# Side-chain changes in a minibinder against a dienelactone hydrolase domain-containing protein

The target is a dienelactone hydrolase domain-containing protein from the Terrabacteria group.

Target sequence: MPLTKEVTTIASVPALLYFHTSRETCAERGTVLLYHGFGGDKEKIEANSISLAQAGFLVISLDAIGHGQRRFPHFAEMFNDERWAREPEATEAHYLTIVRQTAAEVPMIVDELLSCGWAHPERLGIGGISMGGEITYAAIVNEPRLRVATPILGSPEWELPWPESPHRHAERFFPVALFSQAAEKDEAVPARSIRAFHEQLAPLYATAPDRLCYLEYPDVGHRLLPHLWEPSRQHMVAWFERFLKAEGLPV

Starting binder: MIIIFIFESPKGNDIYADVKVGDKSVEVRLDKDNIDAVDDVDLSSFDEEDRERIKRLLKSRLEILSSSR

This is the structural model for those sequences.
Amino acid sequence: MPLTKEVTTIASVPALLYFHTSRETCAERGTVLLYHGFGGDKEKIEANSISLAQAGFLVISLDAIGHGQRRFPHFAEMFNDERWAREPEATEAHYLTIVRQTAAEVPMIVDELLSCGWAHPERLGIGGISMGGEITYAAIVNEPRLRVATPILGSPEWELPWPESPHRHAERFFPVALFSQAAEKDEAVPARSIRAFHEQLAPLYATAPDRLCYLEYPDVGHRLLPHLWEPSRQHMVAWFERFLKAEGLPV
Amino acid sequence: MIIIFIFESPKGNDIYADVKVGDKSVEVRLDKDNIDAVDDVDLSSFDEEDRERIKRLLKSRLEILSSSR
């Protein structure tokens, strides 16, 4: 079935829409925001966008701050091996500012989607890979209308001790249906931090434990083996299919 | 308090779970192509009331991991 892919802007954020019937039909099924990894853009997460659109969702892939169509002109000067090696804390602070500010845009993106009929108020989802996974956790803290989330290879625990780090706000997560995917040998985004956060969340999800899921891929690093990307996408789709629906939230 | 971590091996199609309740922890093997086999996993280390809840959670996880989509 052919998909429609459209270039647009939502709340001044450059975006791509993916849907396979009509925006209205897909928005009634559910609307999913997707964020890409560091150094990428809204085009780099297209395989996930297509998979979700084929399942009937309205998918909105967004450029993070300083990326894609709004890429910082000095991106390579701000972020390179020399900067990370010689100024690790300052460079990490710039990275986390991107994560924090991108996640802070989500409420206004949701406002515009609702006002134009491109989202159902109870069927809003979010996901992302690497930096996009970190944006996903942060967006949950900022935007209580989100219902379902699928961060992949991203950490809820920021490397600097900022109060905005999502792991410090576990009380903001229930009842979001949260599915985290991690890689055991990931040196950039340690699986142990994601696992620790899921341990922290578990008592908060006691009345609906099926809304909290953690999957780890043993023996692989931040770049999954090529054959694991398709299963990782299918697991993401299955999670949205299960939980992104018009039902009352568990108490 | 039930905590479940799922692991999907890149080799051999193995899926297993680390299931924790309090200070008790059990590793169980799972078969995403036979979800009903969860009824036969050895959960005898846990209290009776937790065993049925764990089985429901494990089956729910396997439904997500199924490749039939």

All structures and effects described here come from computation, and none has been measured in an experiment.

## 1. F5L/L65Y

Introduce F5L/L65Y and you get a large decline in predicted binding against the reference (the best design so far, here the starting binder). Binder F5, on the first strand, lies against target R195, E199 and Y214, while L65, on the second helix, meets target L215 and H235. The variant has no reliable docking position. Leucine may cover less than the ring did, or tyrosine may crowd its site.

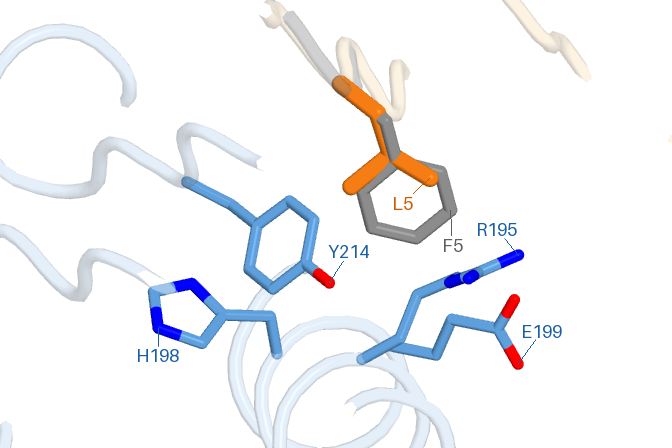
F5L laid onto the earlier design's pose near R195, E199 and Y214, with the old side chain gray, the new one orange and target residues blue. Only one of the repeated predictions is pictured each time, with dashes for its possible hydrogen bonds; a bond that most other predictions lack is treated as absent in the text.

## 2. I4E/I64V

With I4E/I64V, the binder is predicted to hold the target far more loosely. Binder I4, on the first strand, makes no steady target contact, but I64, on the second helix, nestles against target A238, W239 and R242. No dependable pose emerges. Valine may underfill that patch, though glutamate could also unsettle the strand.

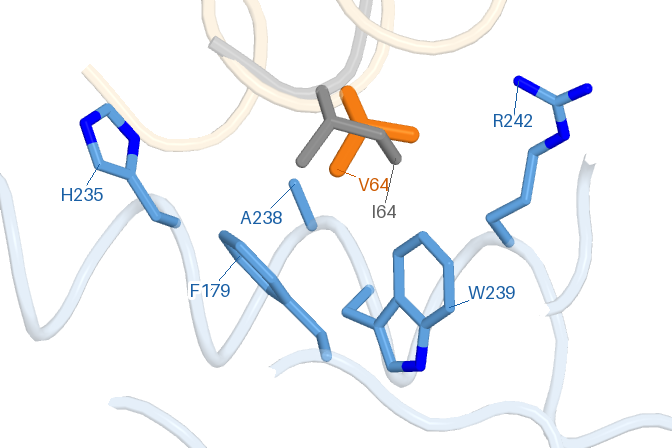
I64V laid onto the earlier design's pose beside target F179, A238, W239 and R242.

## 3. E8A/I64E

In the E8A/I64E variant, modelled recognition of the target is much poorer. Binder E8 pairs its backbone with target E216, rests on Y217 and hydrogen-bonds to H235. Alanine cannot make that last bond, and E64 brings a charge to the largely nonpolar patch around target W239. Either could explain why the variant finds no convincing placement.

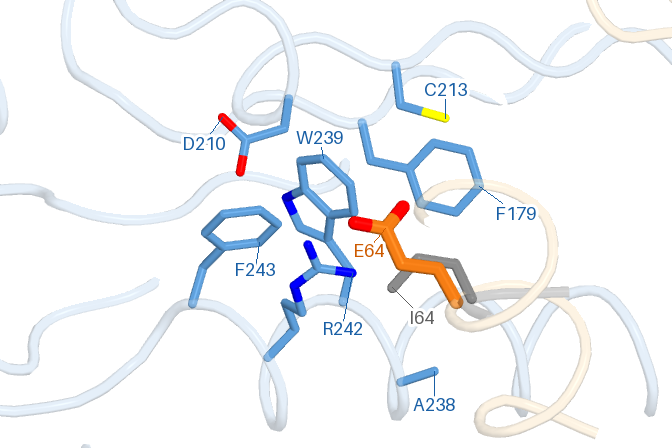
I64E laid onto the earlier design's pose among target F179, A238, W239 and R242.

## 4. E8H/S60W

The predicted outcome of E8H/S60W is a large loss of binding. Histidine changes the reach and charge of the binder side chain facing target H235. On the second helix, tryptophan replaces the small S60, which hydrogen-bonds to target R242. The pose is uncertain, so lost polar bonds and excess bulk are only plausible explanations.

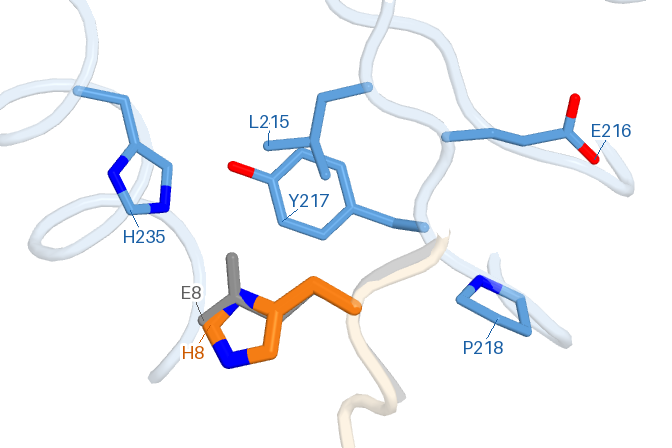
E8H with target E216, Y217 and H235.

## 5. I4Q/L65K

Computed binding by the I4Q/L65K variant trails the reference by a wide margin, with no trustworthy pose. Since binder I4 has no regular partner on the target, suspicion falls on L65K, which puts a charge where leucine meets target L215 and H235. An effect of Q4 on the binder's fold remains possible.

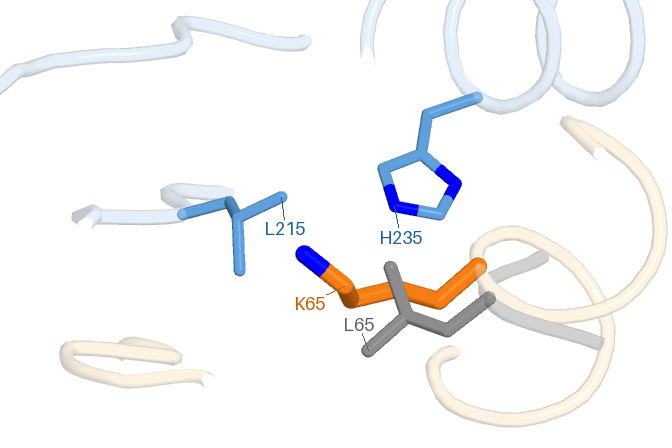
L65K laid onto the earlier design's pose next to target L215 and H235.

## 6. I3N/R61H

Introduce I3N/R61H and you get a large improvement in predicted binding. On the first strand, binder I3 touches target E199 and A202, whereas N3 keeps only E199. On the second helix, R61 hydrogen-bonds to the target backbone at P209 and L212 and leans on C213. H61 keeps the L212 bond and the C213 contact.

These reduced contacts do not explain the gain. Polar asparagine may suit an acidic neighbour, and histidine has less flexibility to give up than arginine, but neither change is tested alone. Both are carried forward in the new reference.

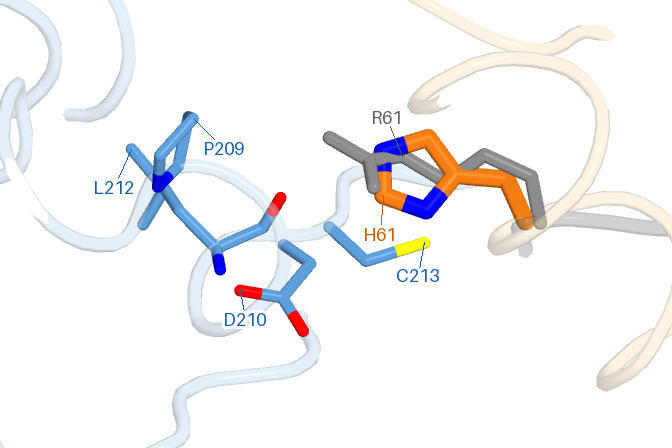
R61H with target P209, D210, L212 and C213.

## 7. S9I/I64D

With S9I/I64D, the binder is expected to grip the target far more weakly and cannot be placed with confidence. Binder S9, in the loop after the first strand, only grazes target P218. I64 now contacts target F179 as well as A238, W239 and R242. A short, charged aspartate probably suits those aromatic neighbours poorly, although I9 might also distort the loop.

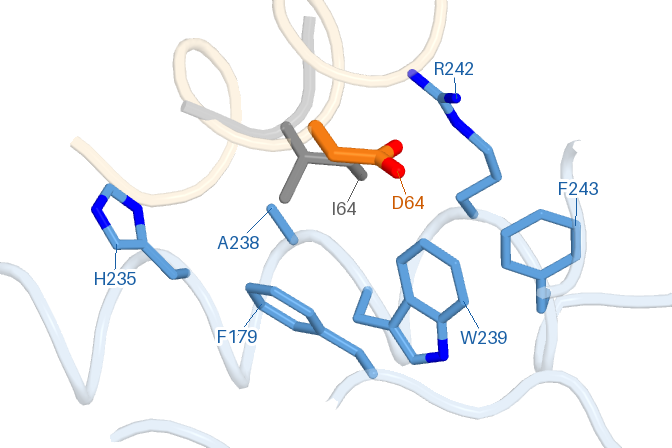
I64D laid onto the earlier design's pose near target F179, A238, W239 and R242.

## 8. H61A/E63K

In the H61A/E63K variant, predicted recognition is much poorer. Binder A61 loses both the bond to the target L212 backbone and the contact with C213. One position past its neighbour on the same helix, E63 forms a salt bridge with target R242, and K63 swaps this for a like charge with no steady contact. Binder E8 also leaves target Y217 and P10 leaves P218, suggesting that the disturbance spreads beyond the helix.

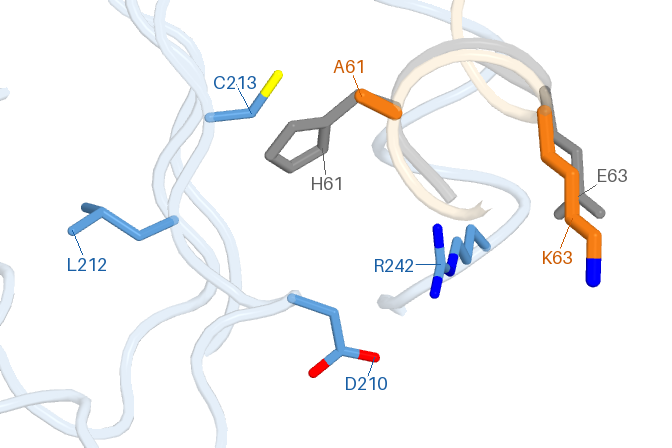
H61A and E63K with target L212, C213 and R242.

## 9. F7L/E63M

The outcome of F7L/E63M is a large loss of modelled binding. Binder F7, on the first strand, spans target E216 and P218, while L7 reaches only E216. Neutral M63 cannot form the salt bridge to target R242. Binder H61 also loses its L212 bond, and I64 its F179 contact. Both variants that remove E63 fare badly, which hints that its charge matters, though each carries a second change.

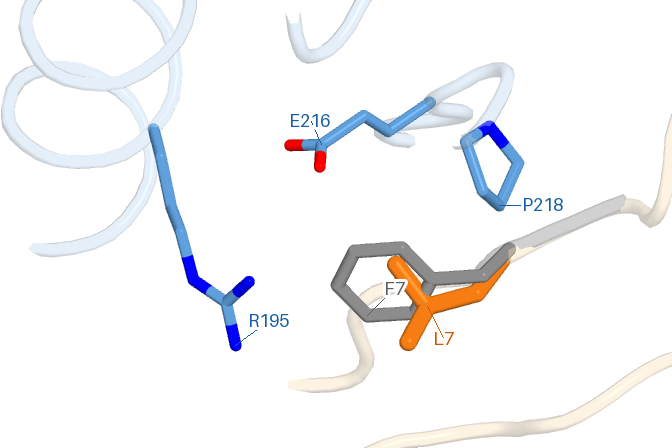
F7L with target R195, E216 and P218.

## 10. E8K/R69Q

Predicted binding by the E8K/R69Q variant falls far short of the reference, and no reliable pose is found. Lysine reverses the charge of binder E8 and cannot accept a hydrogen bond from target H235. At the binder's C-terminus, glutamine replaces an arginine that bonds to the backbone of target Q234. Either change may contribute.

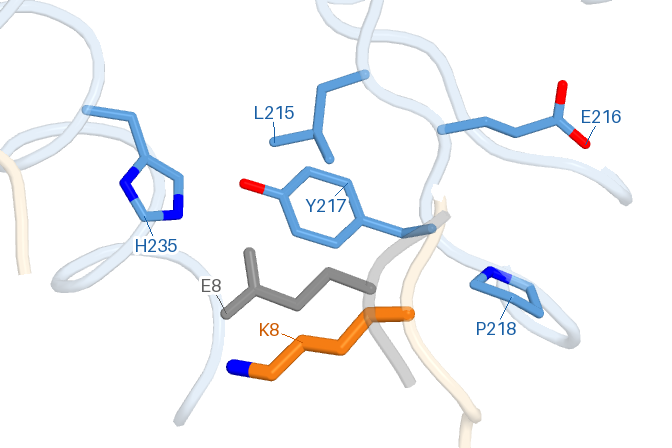
E8K laid onto the earlier design's pose beside target E216, Y217 and H235.

## 11. K20S/L57A

Introduce K20S/L57A and you get a decline in predicted binding. Binder K20, on the second strand, forms a salt bridge with target E199 that serine does not replace. On the second helix, L57 touches target P209 and D210, and A57 keeps only P209. Binder H61 picks up D210, but S60 loses its backbone bond to target R242. The new contact apparently does not make up for the losses.

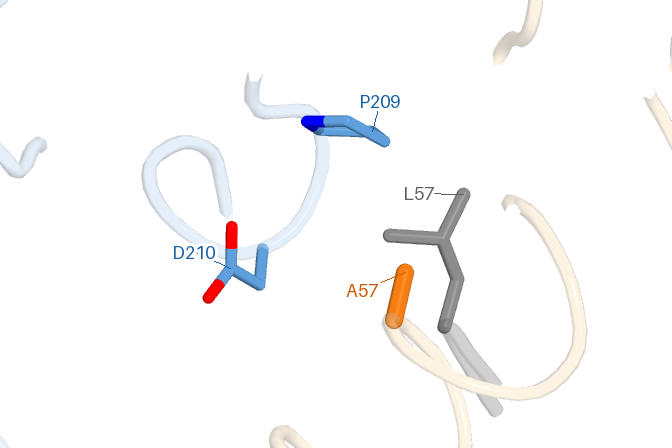
L57A with target P209 and D210.

## 12. S60A/R69Q

With S60A/R69Q, the binder is predicted to bind far more loosely. Binder A60 keeps the backbone bond to target R242 but lacks the hydroxyl for serine's side-chain bond. Q69 loses arginine's hold on the target Q234 backbone. Binder I64 also slips off target F179 and L65 off L215, so these polar links may help seat the helix.

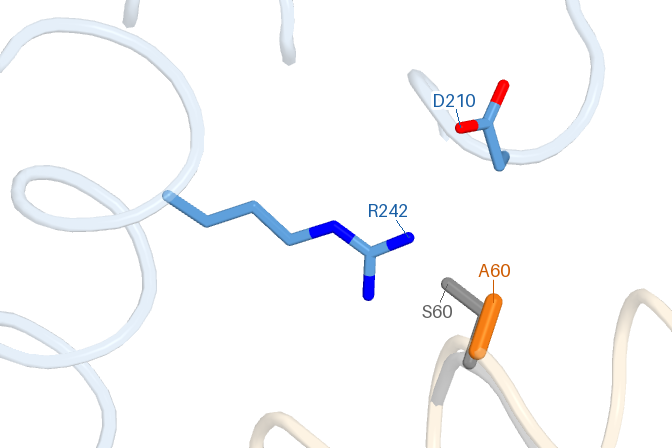
S60A with target D210 and R242.

## 13. I2E/L65G

In the I2E/L65G variant, computed recognition is much poorer, with no credible docking position. Binder I2, near the N-terminus, only brushes target A202. Glycine at 65 removes the side chain that meets target L215 and H235, and it tends to destabilize helices. That makes L65G the likelier cause, although I2E cannot be excluded.

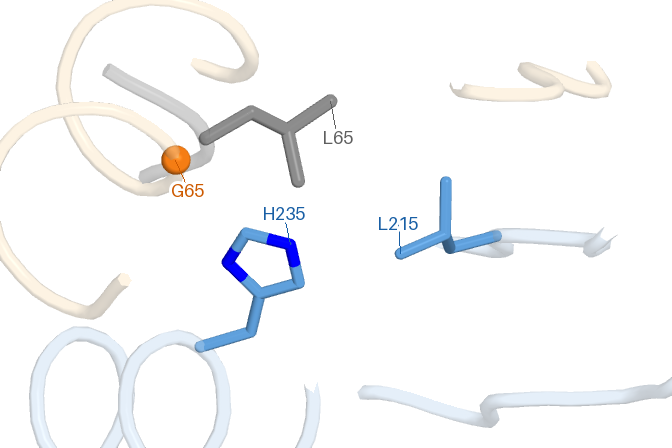
L65G laid onto the earlier design's pose near target L215 and H235.

## 14. I4K/E8D

The expected outcome of I4K/E8D is a large loss of binding, and the pose is again unresolved. Binder I4 has only a glancing contact with target Y214. D8 keeps glutamate's charge but is one carbon shorter, so it may fail to reach target H235. Aspartate is also a poor strand former. Position 8 may need more than the right charge, but K4 could be responsible too.

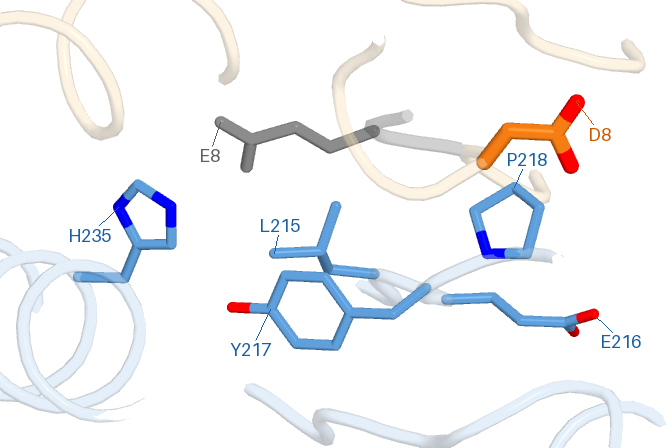
E8D laid onto the earlier design's pose with target E216, Y217 and H235.

## 15. F5I/I15V

Modelled binding by the F5I/I15V variant trails the reference. Binder I5 retains target R195 and Y214 but loses phenylalanine's contact with E199. Position 15, on the second strand, has no steady target contact with either side chain. Binder I64 gains target H235, while the K20 salt bridge to E199 and the H61 bond to L212 disappear. The broad ring probably covers this site better, though V15 could alter the binder's own packing.

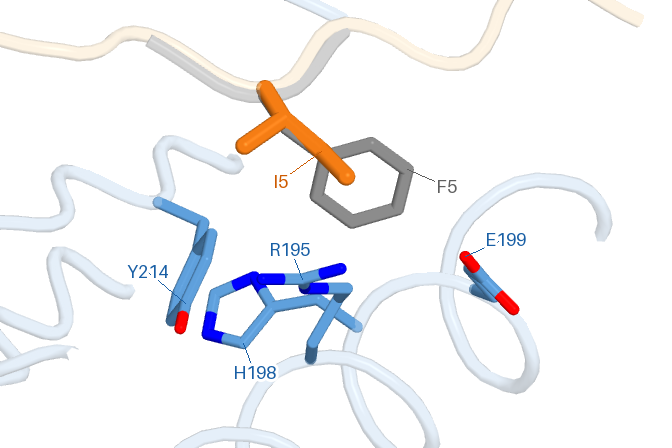
F5I with target R195, E199 and Y214.

## 16. F5N/S60T

Introduce F5N/S60T and you get a steep decline in predicted binding. Small, polar N5 keeps only target Y214, giving up R195 and E199. Binder T60 still touches target R242 but makes neither of serine's hydrogen bonds, perhaps because branching restricts how it sits in the helix. Binder I64 also loses target F179.

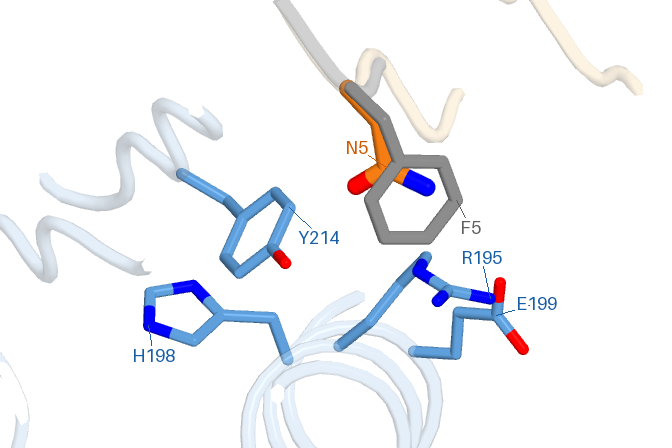
F5N with target R195, E199 and Y214.

## 17. M1G/L57T

With M1G/L57T, the binder is predicted to hold the target more tightly. Binder M1 rests on target A202 and P203, which G1 merely skims. T57 keeps target P209 but drops leucine's contact with D210. Binder E8 also loses target Y217, and I64 loses F179.

The contacts do not account for the gain, and neither change can take sole credit. A57 loses D210 as well, so that loss alone is unlikely to explain the decline in variant 11. M1G and L57T both join the reference.

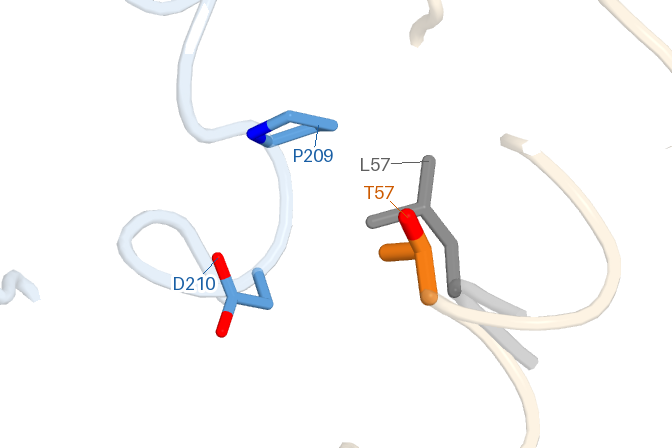
L57T with target P209 and D210.

## 18. S67A/S68G

In the S67A/S68G variant, predicted recognition is essentially intact. At the end of the second helix, binder S67 grazes target A238, and A67 lightly touches both A238 and Q234. G68 gives up serine's contact with Q234. These peripheral contacts seem to matter little, and the reference stays as it is.

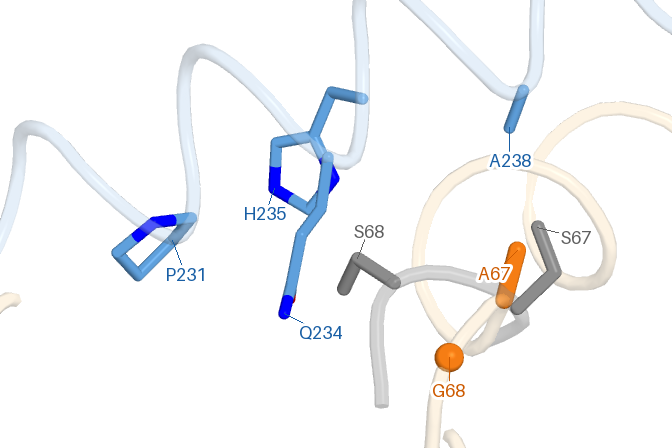
S67A and S68G with target P231, Q234, H235 and A238.

## The best design and what the target wants

The best design is variant 17, which carries M1G/I3N/L57T/R61H. It has a confidently modelled interface and is predicted to bind far better than the starting binder.

Final binder: GINIFIFESPKGNDIYADVKVGDKSVEVRLDKDNIDAVDDVDLSSFDEEDRERIKRTLKSHLEILSSSR

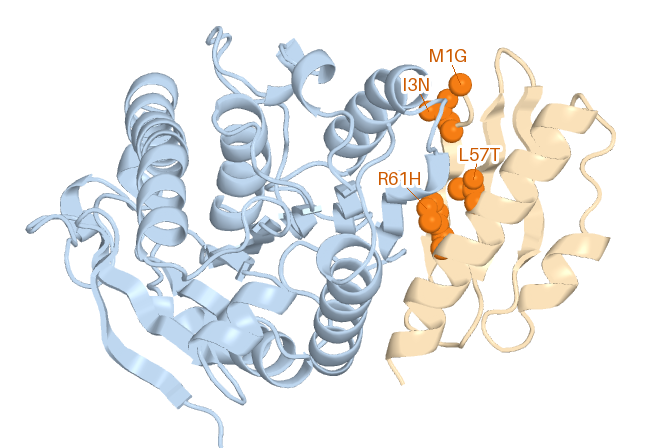
The whole final complex, with the target pale blue, the binder pale orange and side chains that differ from the start as orange spheres.

The predictions favor a binder that pairs a strand with the target and lays a helix alongside. Every variant changes two residues, so the preferences at single positions are inferences.

On the strand, binder I6 makes backbone bonds to target Y214 and E216, and E8 adds to the pairing at E216. The favored side chains are an aromatic F5 across target R195, E199 and Y214, F7 against E216, and a full-length glutamate at 8 for H235. In the following loop, binder P10 sits against target P218, V220 and L228 and bonds through its backbone to H227.

On the helix, the models favor aliphatic I64 against target A238, W239 and R242, and L65 against L215 and H235. Target R242 is best served by a small hydroxyl at binder 60 and an acid at 63. Binder H61 and R53 bond to the target backbone at L212 and A206, respectively. Smaller residues at 1, 3, 57 and 61 do well in the pairs M1G/L57T and I3N/R61H, while 67 and 68 appear tolerant.

The predictions argue against charges at 64 or 65, shrinking those side chains or F5, replacing E8, stripping position 61 to alanine, and removing the polar partners of target R242.